# Designing a minibinder against a cutinase family protein from Mycobacterium avium

This site poses a mixed chemical problem. A target strand offers backbone groups that need hydrogen-bond partners, the helices beside it present small nonpolar side chains to be covered, and charged residues line the rim. The target is a cutinase family protein from Mycobacterium avium, possibly a single domain of it, and the binder has 70 residues.

Target sequence: SPPPADGANDARDHIAEMVDRCPSTRLVLGGFSQGAAAVSMLAGVPPVGQRIGNFGSAPPLDPGLASKIAAVAVFGNPGNRFNTPLSTTGAFAGRAIDLCSDGDPVCVVGGRDRDAHHVYEDPPYPAQAAGFIAGRV

Starting binder: MIEIREVDDDEEEIPPDTPVIIFPDEDPEILSLLAELAERGVDAIVYYWTRDGERKAIEVPGDRRRRRRR

Structure prediction before any mutation:
Amino acid sequence: SPPPADGANDARDHIAEMVDRCPSTRLVLGGFSQGAAAVSMLAGVPPVGQRIGNFGSAPPLDPGLASKIAAVAVFGNPGNRFNTPLSTTGAFAGRAIDLCSDGDPVCVVGGRDRDAHHVYEDPPYPAQAAGFIAGRV
Amino acid sequence: MIEIREVDDDEEEIPPDTPVIIFPDEDPEILSLLAELAERGVDAIVYYWTRDGERKAIEVPGDRRRRRRR
């Protein structure tokens, strides 16, 4: 699959286009697993480690664009293992919900339950994220 | 049950009050989230990119039509 940096760059370009063409539109970012890593790059937060070749490299959103993002919802965010959840770290701090299921080895230090990384389509995660987004758009 | 439908990318006009949700990657788990947004009456246009780099768009049909009638 393509590295998260490709998705981050595509999203950044589209955000810039949307802000230019539709300046009053409320924007939301979302991401699961590798998508959360892409959103982390947009937030200016290293998504995991220093291996750029595995994830690629993408610049953060310019501050003017980042300020247009009304809400962020990420799931299974690998940055959580490095104590950099998007809810408190980077450009979206205070505007992000960062959801990590118990035991998910991607986002929990010492997590060993691989099935835990595949539960984000199940309650309570969709409802928690949807409620957060609905309150901000 | 609320249906979530893919819309034609070249016919995408963003209504002024409709939020736009962007996912940098293709992830099947987003469907449950979008269903929950629809249940809450949140209209949205959602963009994501496929594994081969194509941008796709889906419409989340909230209760915008009902709000306009009210």

All structures and binding outcomes here were predicted computationally, and none was measured.

In the starting model, binder V20 and I22 paired through their backbones with target R26, V28 and G30. A binder helix laid L33 and L37 against target A130 and I133, while binder Y47, W49 and R55 gathered around target H14. Each candidate was made from, and compared with, the best design so far, called the baseline. Edits always refer to the binder and were carried forward only where stated.

## 1. I21E, E36S and R40Q

Together, I21E, E36S and R40Q were predicted to impair binding severely. The original residues had touched target V28, P126, A127, A130 and G131, but this candidate could not be placed reliably on the target. Putting a charge beside nonpolar V28 was a plausible cause, although no edit was tested alone.

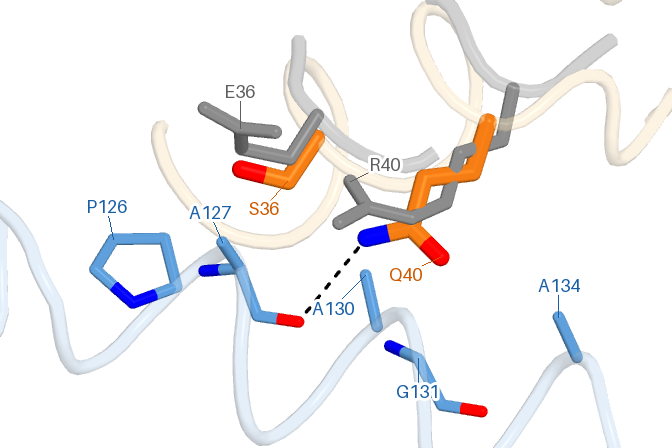
R40Q and E36S near target P126, A127 and A130, with old side chains gray, new ones orange and target residues blue. Here and below, any dashes link polar atoms that lie close in one sampled model; the text counts only contacts that most of the models share.

## 2. P19K and L37A

With P19K and L37A, the modelled interaction got much weaker. Lysine kept proline's contact with target V137. Leucine had covered target A130 and I133, whereas alanine only grazed A130, so lost hydrophobic packing seemed the likelier explanation.

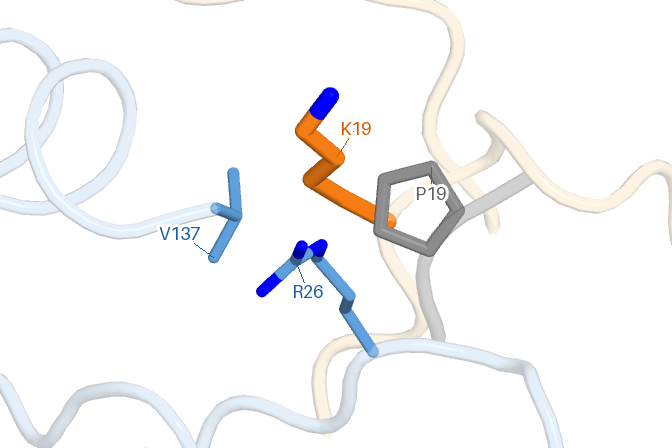
P19K beside target R26 and V137.

## 3. I14Q and I22Q

I14Q and I22Q were predicted to be harmless. Binder residue 14 lost its packing against target M18. Binder Q22 preserved the strand pairing, still touched target I15 and L29, and hydrogen-bonded to target H14, which may have offset the cost of a polar side chain there.

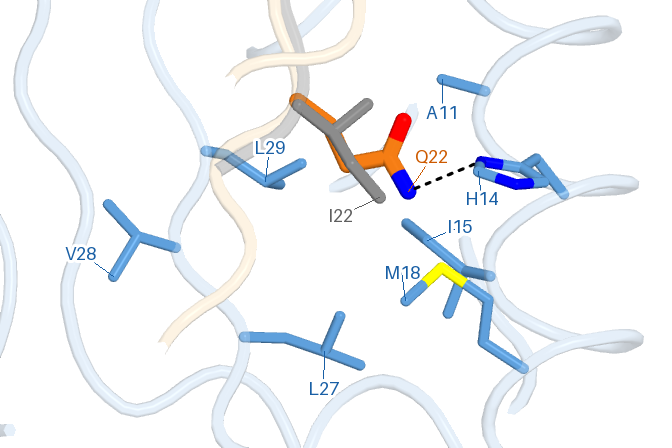
I22Q among target H14, I15 and L29.

## 4. F23Y and D25G

The pair F23Y and D25G left predicted binding about the same. Tyrosine lay over target G30 and G31 as phenylalanine had, and also reached target F32. Aspartate had only brushed target Q34 and G35, so glycine probably gave up little.

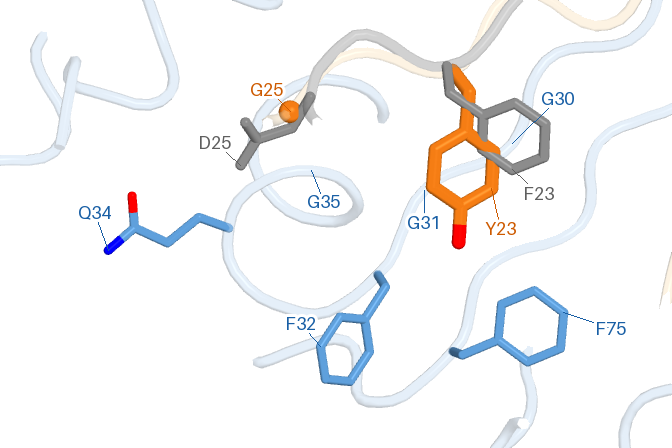
F23Y and D25G near target G30, G31, F32 and G35.

## 5. T18H and E36I

After T18H and E36I, the modelled interaction held steady. Binder position 18 remained marginal to target T25. Isoleucine kept glutamate's contacts with target P126 and A127 and added A130, while binder R40 lost its hold on that helix, perhaps an even trade.

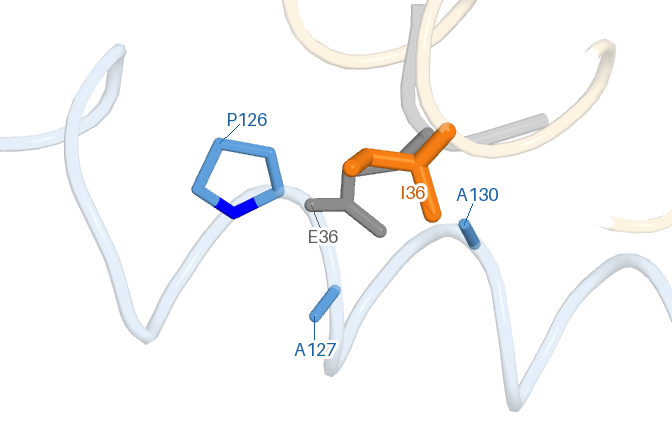
E36I against target P126, A127 and A130.

## 6. F23L and R40Y

Combining F23L with R40Y made little difference to predicted binding. Leucine touched target G30 but no longer G31. Tyrosine gave up arginine's hydrogen bond to the target A127 backbone and added packing against A134. Apparently neither that bond nor an aromatic ring at binder position 23 was essential.

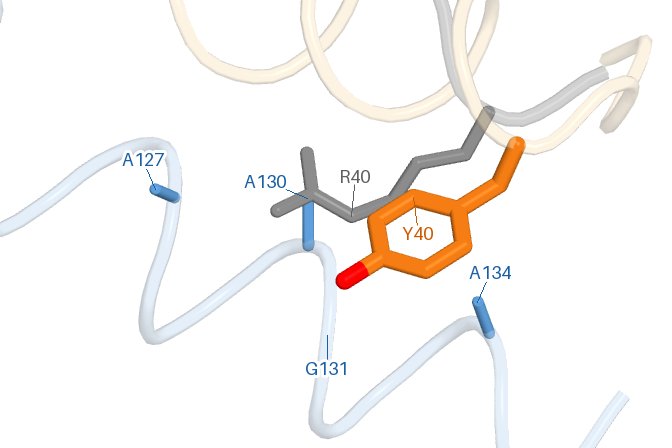
R40Y beside target A127, A130, G131 and A134.

## 7. S32P and R40L

S32P with R40L was predicted to be harmless. Proline lost serine's hydrogen bond to the target E121 backbone but stayed against E121 and P126. Leucine settled on target A130 and A134, whose methyl groups are natural partners for a nonpolar chain.

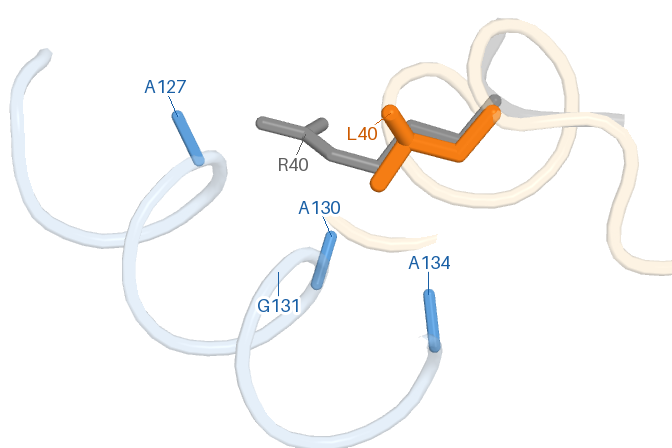
R40L next to target A130 and A134.

## 8. D27S and E29N

The edits D27S and E29N neither boosted nor diminished predicted binding. Both positions lost contact with target F32, although asparagine remained against target E121. New hydrogen bonds from binder D25 to the target backbone at F32 and G35 may have compensated.

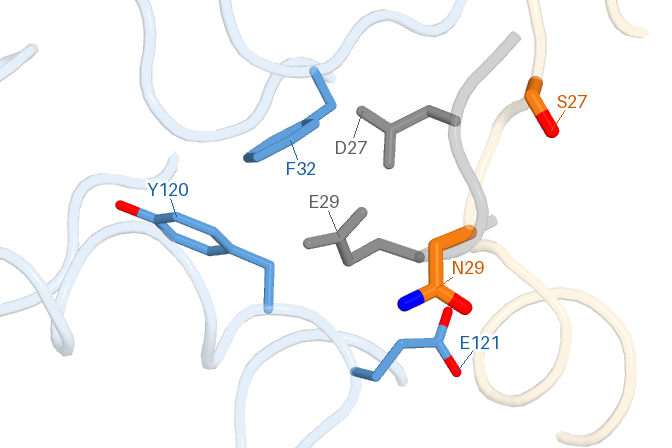
E29N and D27S near target F32, Y120 and E121.

## 9. F23H, E36K and Y47W

F23H, E36K and Y47W were predicted to diminish binding sharply. Each kept its target partners: G30 and G31 for histidine, P126 and A127 for lysine, and H14 for tryptophan. Binder P24 slipped off target A11 and binder R40 lost its hydrogen bond, but these modest changes did not explain so large a drop.

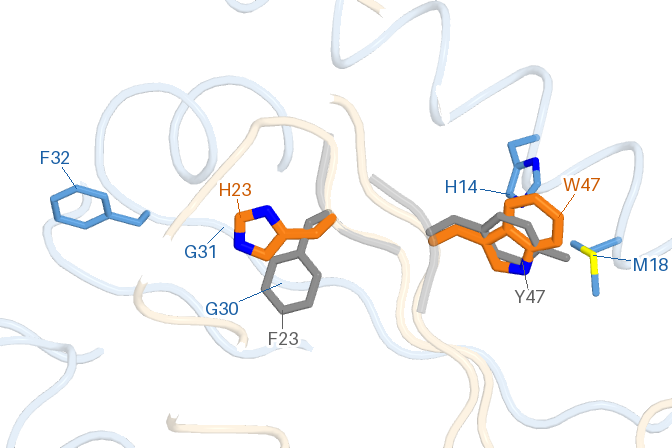
F23H and Y47W with target H14, G30 and G31.

## 10. I21M and E29F

With I21M and E29F, the modelled interaction was essentially unchanged. Methionine took over isoleucine's nonpolar contact with target V28. Phenylalanine retained target F32 and E121 and extended to F75 and Y120, yet the broader contact brought no evident gain.

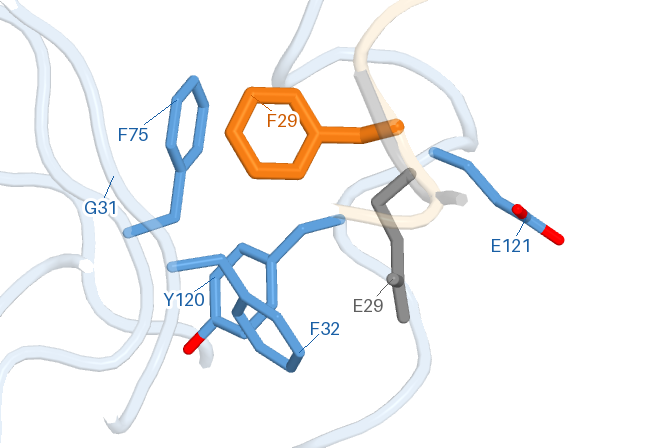
E29F among target F32, F75, Y120 and E121.

## 11. P24Q and D27F

P24Q and D27F were predicted to be harmful. Proline had nestled among target G7, A11, A38 and V39. Glutamine lost G7, although it gained target G35 and a backbone hydrogen bond to G30. Phenylalanine found no lasting partner where aspartate had touched target F32. A poorer fit among the small target residues, or an exposed aromatic ring, could have been responsible.

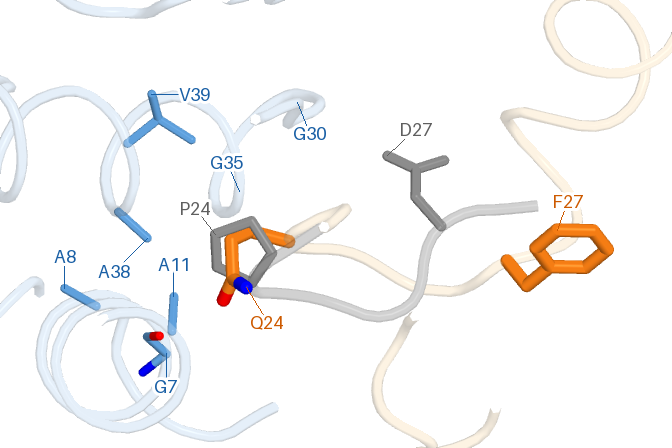
P24Q and D27F with target G7, A11, G35, A38 and V39.

## 12. V20A and R51H

Introducing V20A and R51H left predicted binding level. Alanine lost valine's packing against target T25 and L27 but kept the backbone bonds to R26 and V28, suggesting that strand pairing mattered more here than bulk. Binder position 51 still only skimmed target S1 and P2.

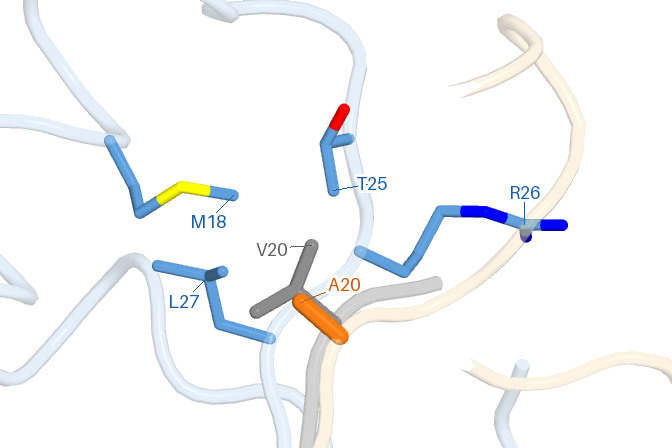
V20A beside target T25, R26 and L27.

## 13. P16N, I22V and R40W

The trio P16N, I22V and R40W was predicted to be harmless. Binder position 16 stayed peripheral. Valine no longer reached target H14 and I15 but retained A11, L29 and the strand pairing. Tryptophan covered target A130, G131 and A134, a patch that seemed to accept varied large side chains.

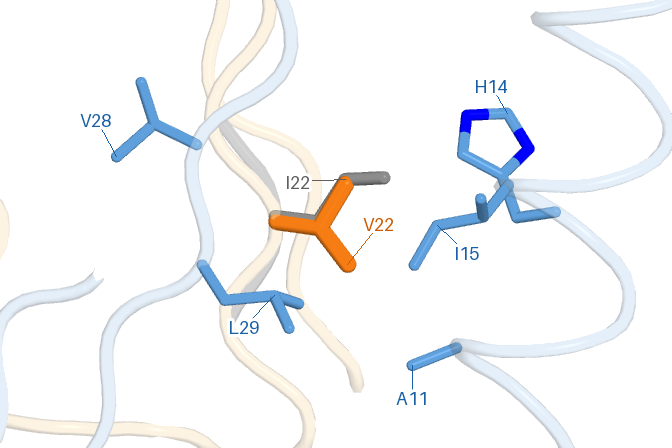
I22V near target A11, H14, I15 and L29.

## 14. E36K and R51W

E36K and R51W had no appreciable effect on modelled binding. Lysine touched target P126 and A127 as glutamate had, and tryptophan merely grazed target P2. Tolerance of this charge reversal pointed toward F23H, Y47W or the combination of edits as the trouble in candidate 9.

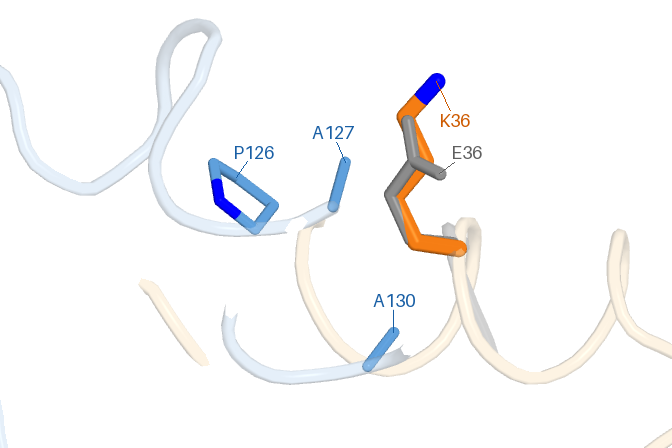
E36K against target P126, A127 and A130.

## 15. E12D and E29T

With E12D and E29T, the modelled interaction got stronger, and this candidate became the baseline. Aspartate brushed target R21, where glutamate had made no lasting contact. Threonine left target F32, packed against F75 and Y120, and hydrogen-bonded to the E121 backbone. Removing a negative charge beside target E121 may have helped, but asparagine and phenylalanine had also done so without benefit, and neither edit could be credited alone.

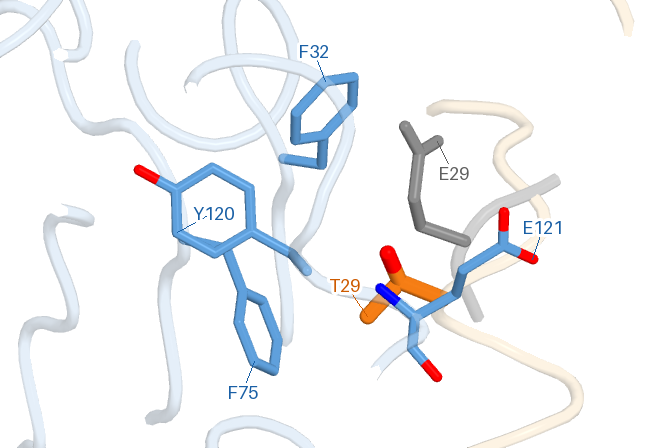
E29T among target F32, F75, Y120 and E121.

## 16. F23Y, D25H and P28E

F23Y, D25H and P28E were predicted to be harmless to the new baseline. Tyrosine kept target G30 and G31 but lost F32, which glutamate picked up alongside its existing partner, target E121. Histidine made only glancing contacts. Binder T29 lost its hydrogen bond, suggesting that this bond was dispensable.

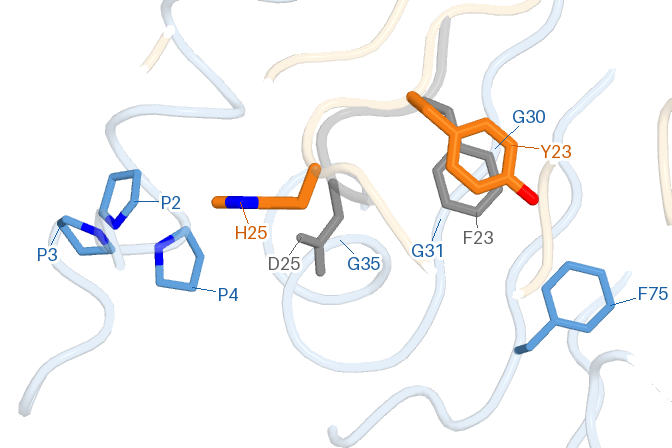
F23Y and D25H near target P2, G30, G31 and G35.

## 17. E11P, I14V and R40K

Together, E11P, I14V and R40K were predicted to improve binding, and all three entered the baseline. Where glutamate had only grazed target R21, proline packed against target E17, M18 and R21, and binder D10 gained a salt bridge to R21. Valine exchanged target C22 for light contact with M18 and T25, while lysine kept only target A130 and G131. The new packing suggested that a stiffer, better-seated binder loop contributed, although proline's effect was not isolated.

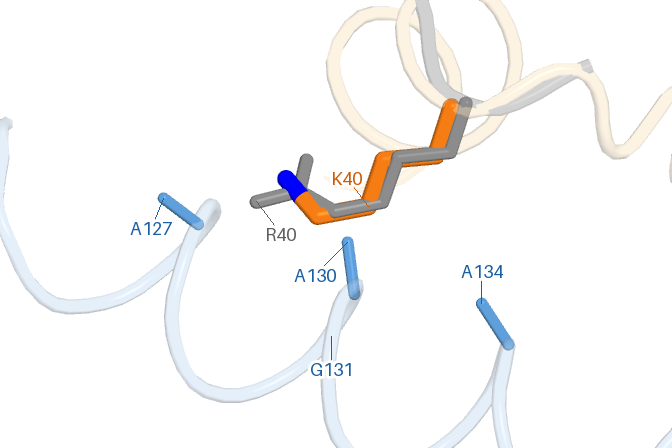
R40K beside target A127, A130, G131 and A134.

## 18. L31P and R51P

L31P and R51P left the modelled interaction about as strong as before. Binder position 31 had no persistent target partner with either side chain, and position 51 stayed at the fringe near target P2. Their small part in the interface probably explained the tolerance.

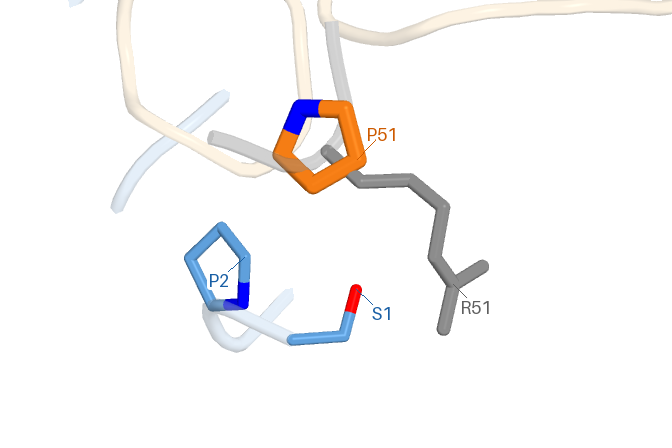
R51P near target S1 and P2.

## 19. P19T, L31P and S32P

With P19T, L31P and S32P, predicted binding scarcely moved. Threonine retained target V137, and binder position 31 remained out of contact. Binder P32 kept its packing against target E121 and P126. Both binder positions 29 and 32 lost their hydrogen bonds to E121, perhaps offset by a new backbone bond between binder T18 and target R26.

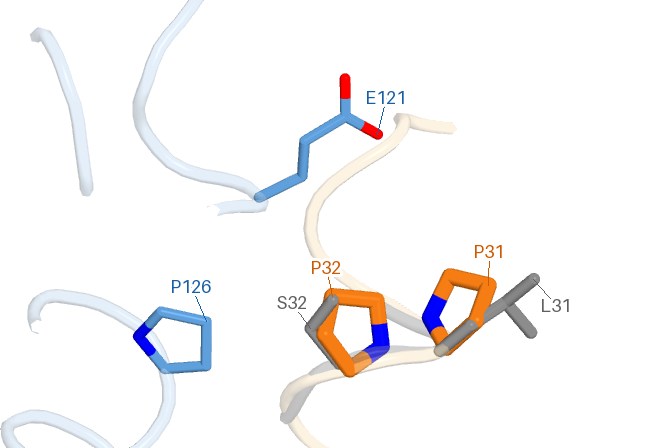
S32P and L31P near target E121 and P126.

## What this target wants from a binder

The best design was candidate 17, which carried E11P, E12D, I14V, E29T and R40K. Its interface was modelled with confidence, and it was predicted to bind better than the start.

Final binder: MIEIREVDDDPDEVPPDTPVIIFPDEDPTILSLLAELAEKGVDAIVYYWTRDGERKAIEVPGDRRRRRRR

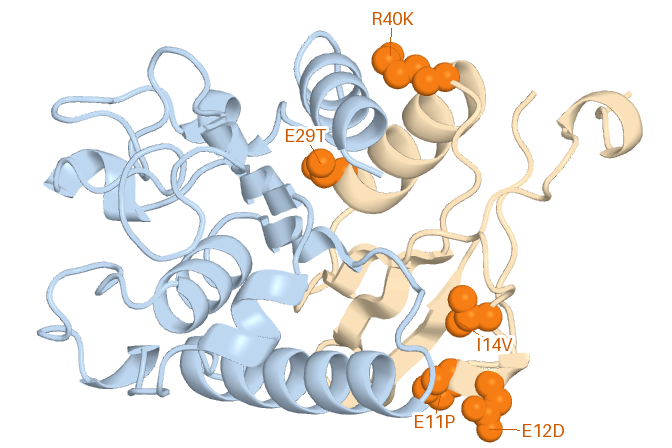
The final complex, with the target pale blue, the binder pale orange and side chains that differ from the start as orange spheres.

The predictions favored a binder strand whose positions 20 and 22 paired with the target backbone, with some freedom in their side chains. Around it, they favored nonpolar isoleucine or methionine at binder position 21, phenylalanine, tyrosine or leucine at 23, and compact proline at 24. Binder L33 and L37 covered the alanine-rich target helix, and binder Y47, W49 and R55 enclosed target H14, although positions 33, 49 and 55 were never varied.

The predicted gains came with edits at the rim: proline at binder position 11, flanked by aspartates that formed salt bridges with target R21, and threonine at 29 against target F75 and Y120. Binder positions 36 and 40 accepted both charged and nonpolar side chains.

The predictions argued against a charge at binder position 21, a truncated side chain at 37, histidine at 23 combined with tryptophan at 47, and glutamine at 24 combined with phenylalanine at 27. Each warning remained an inference from edits made together.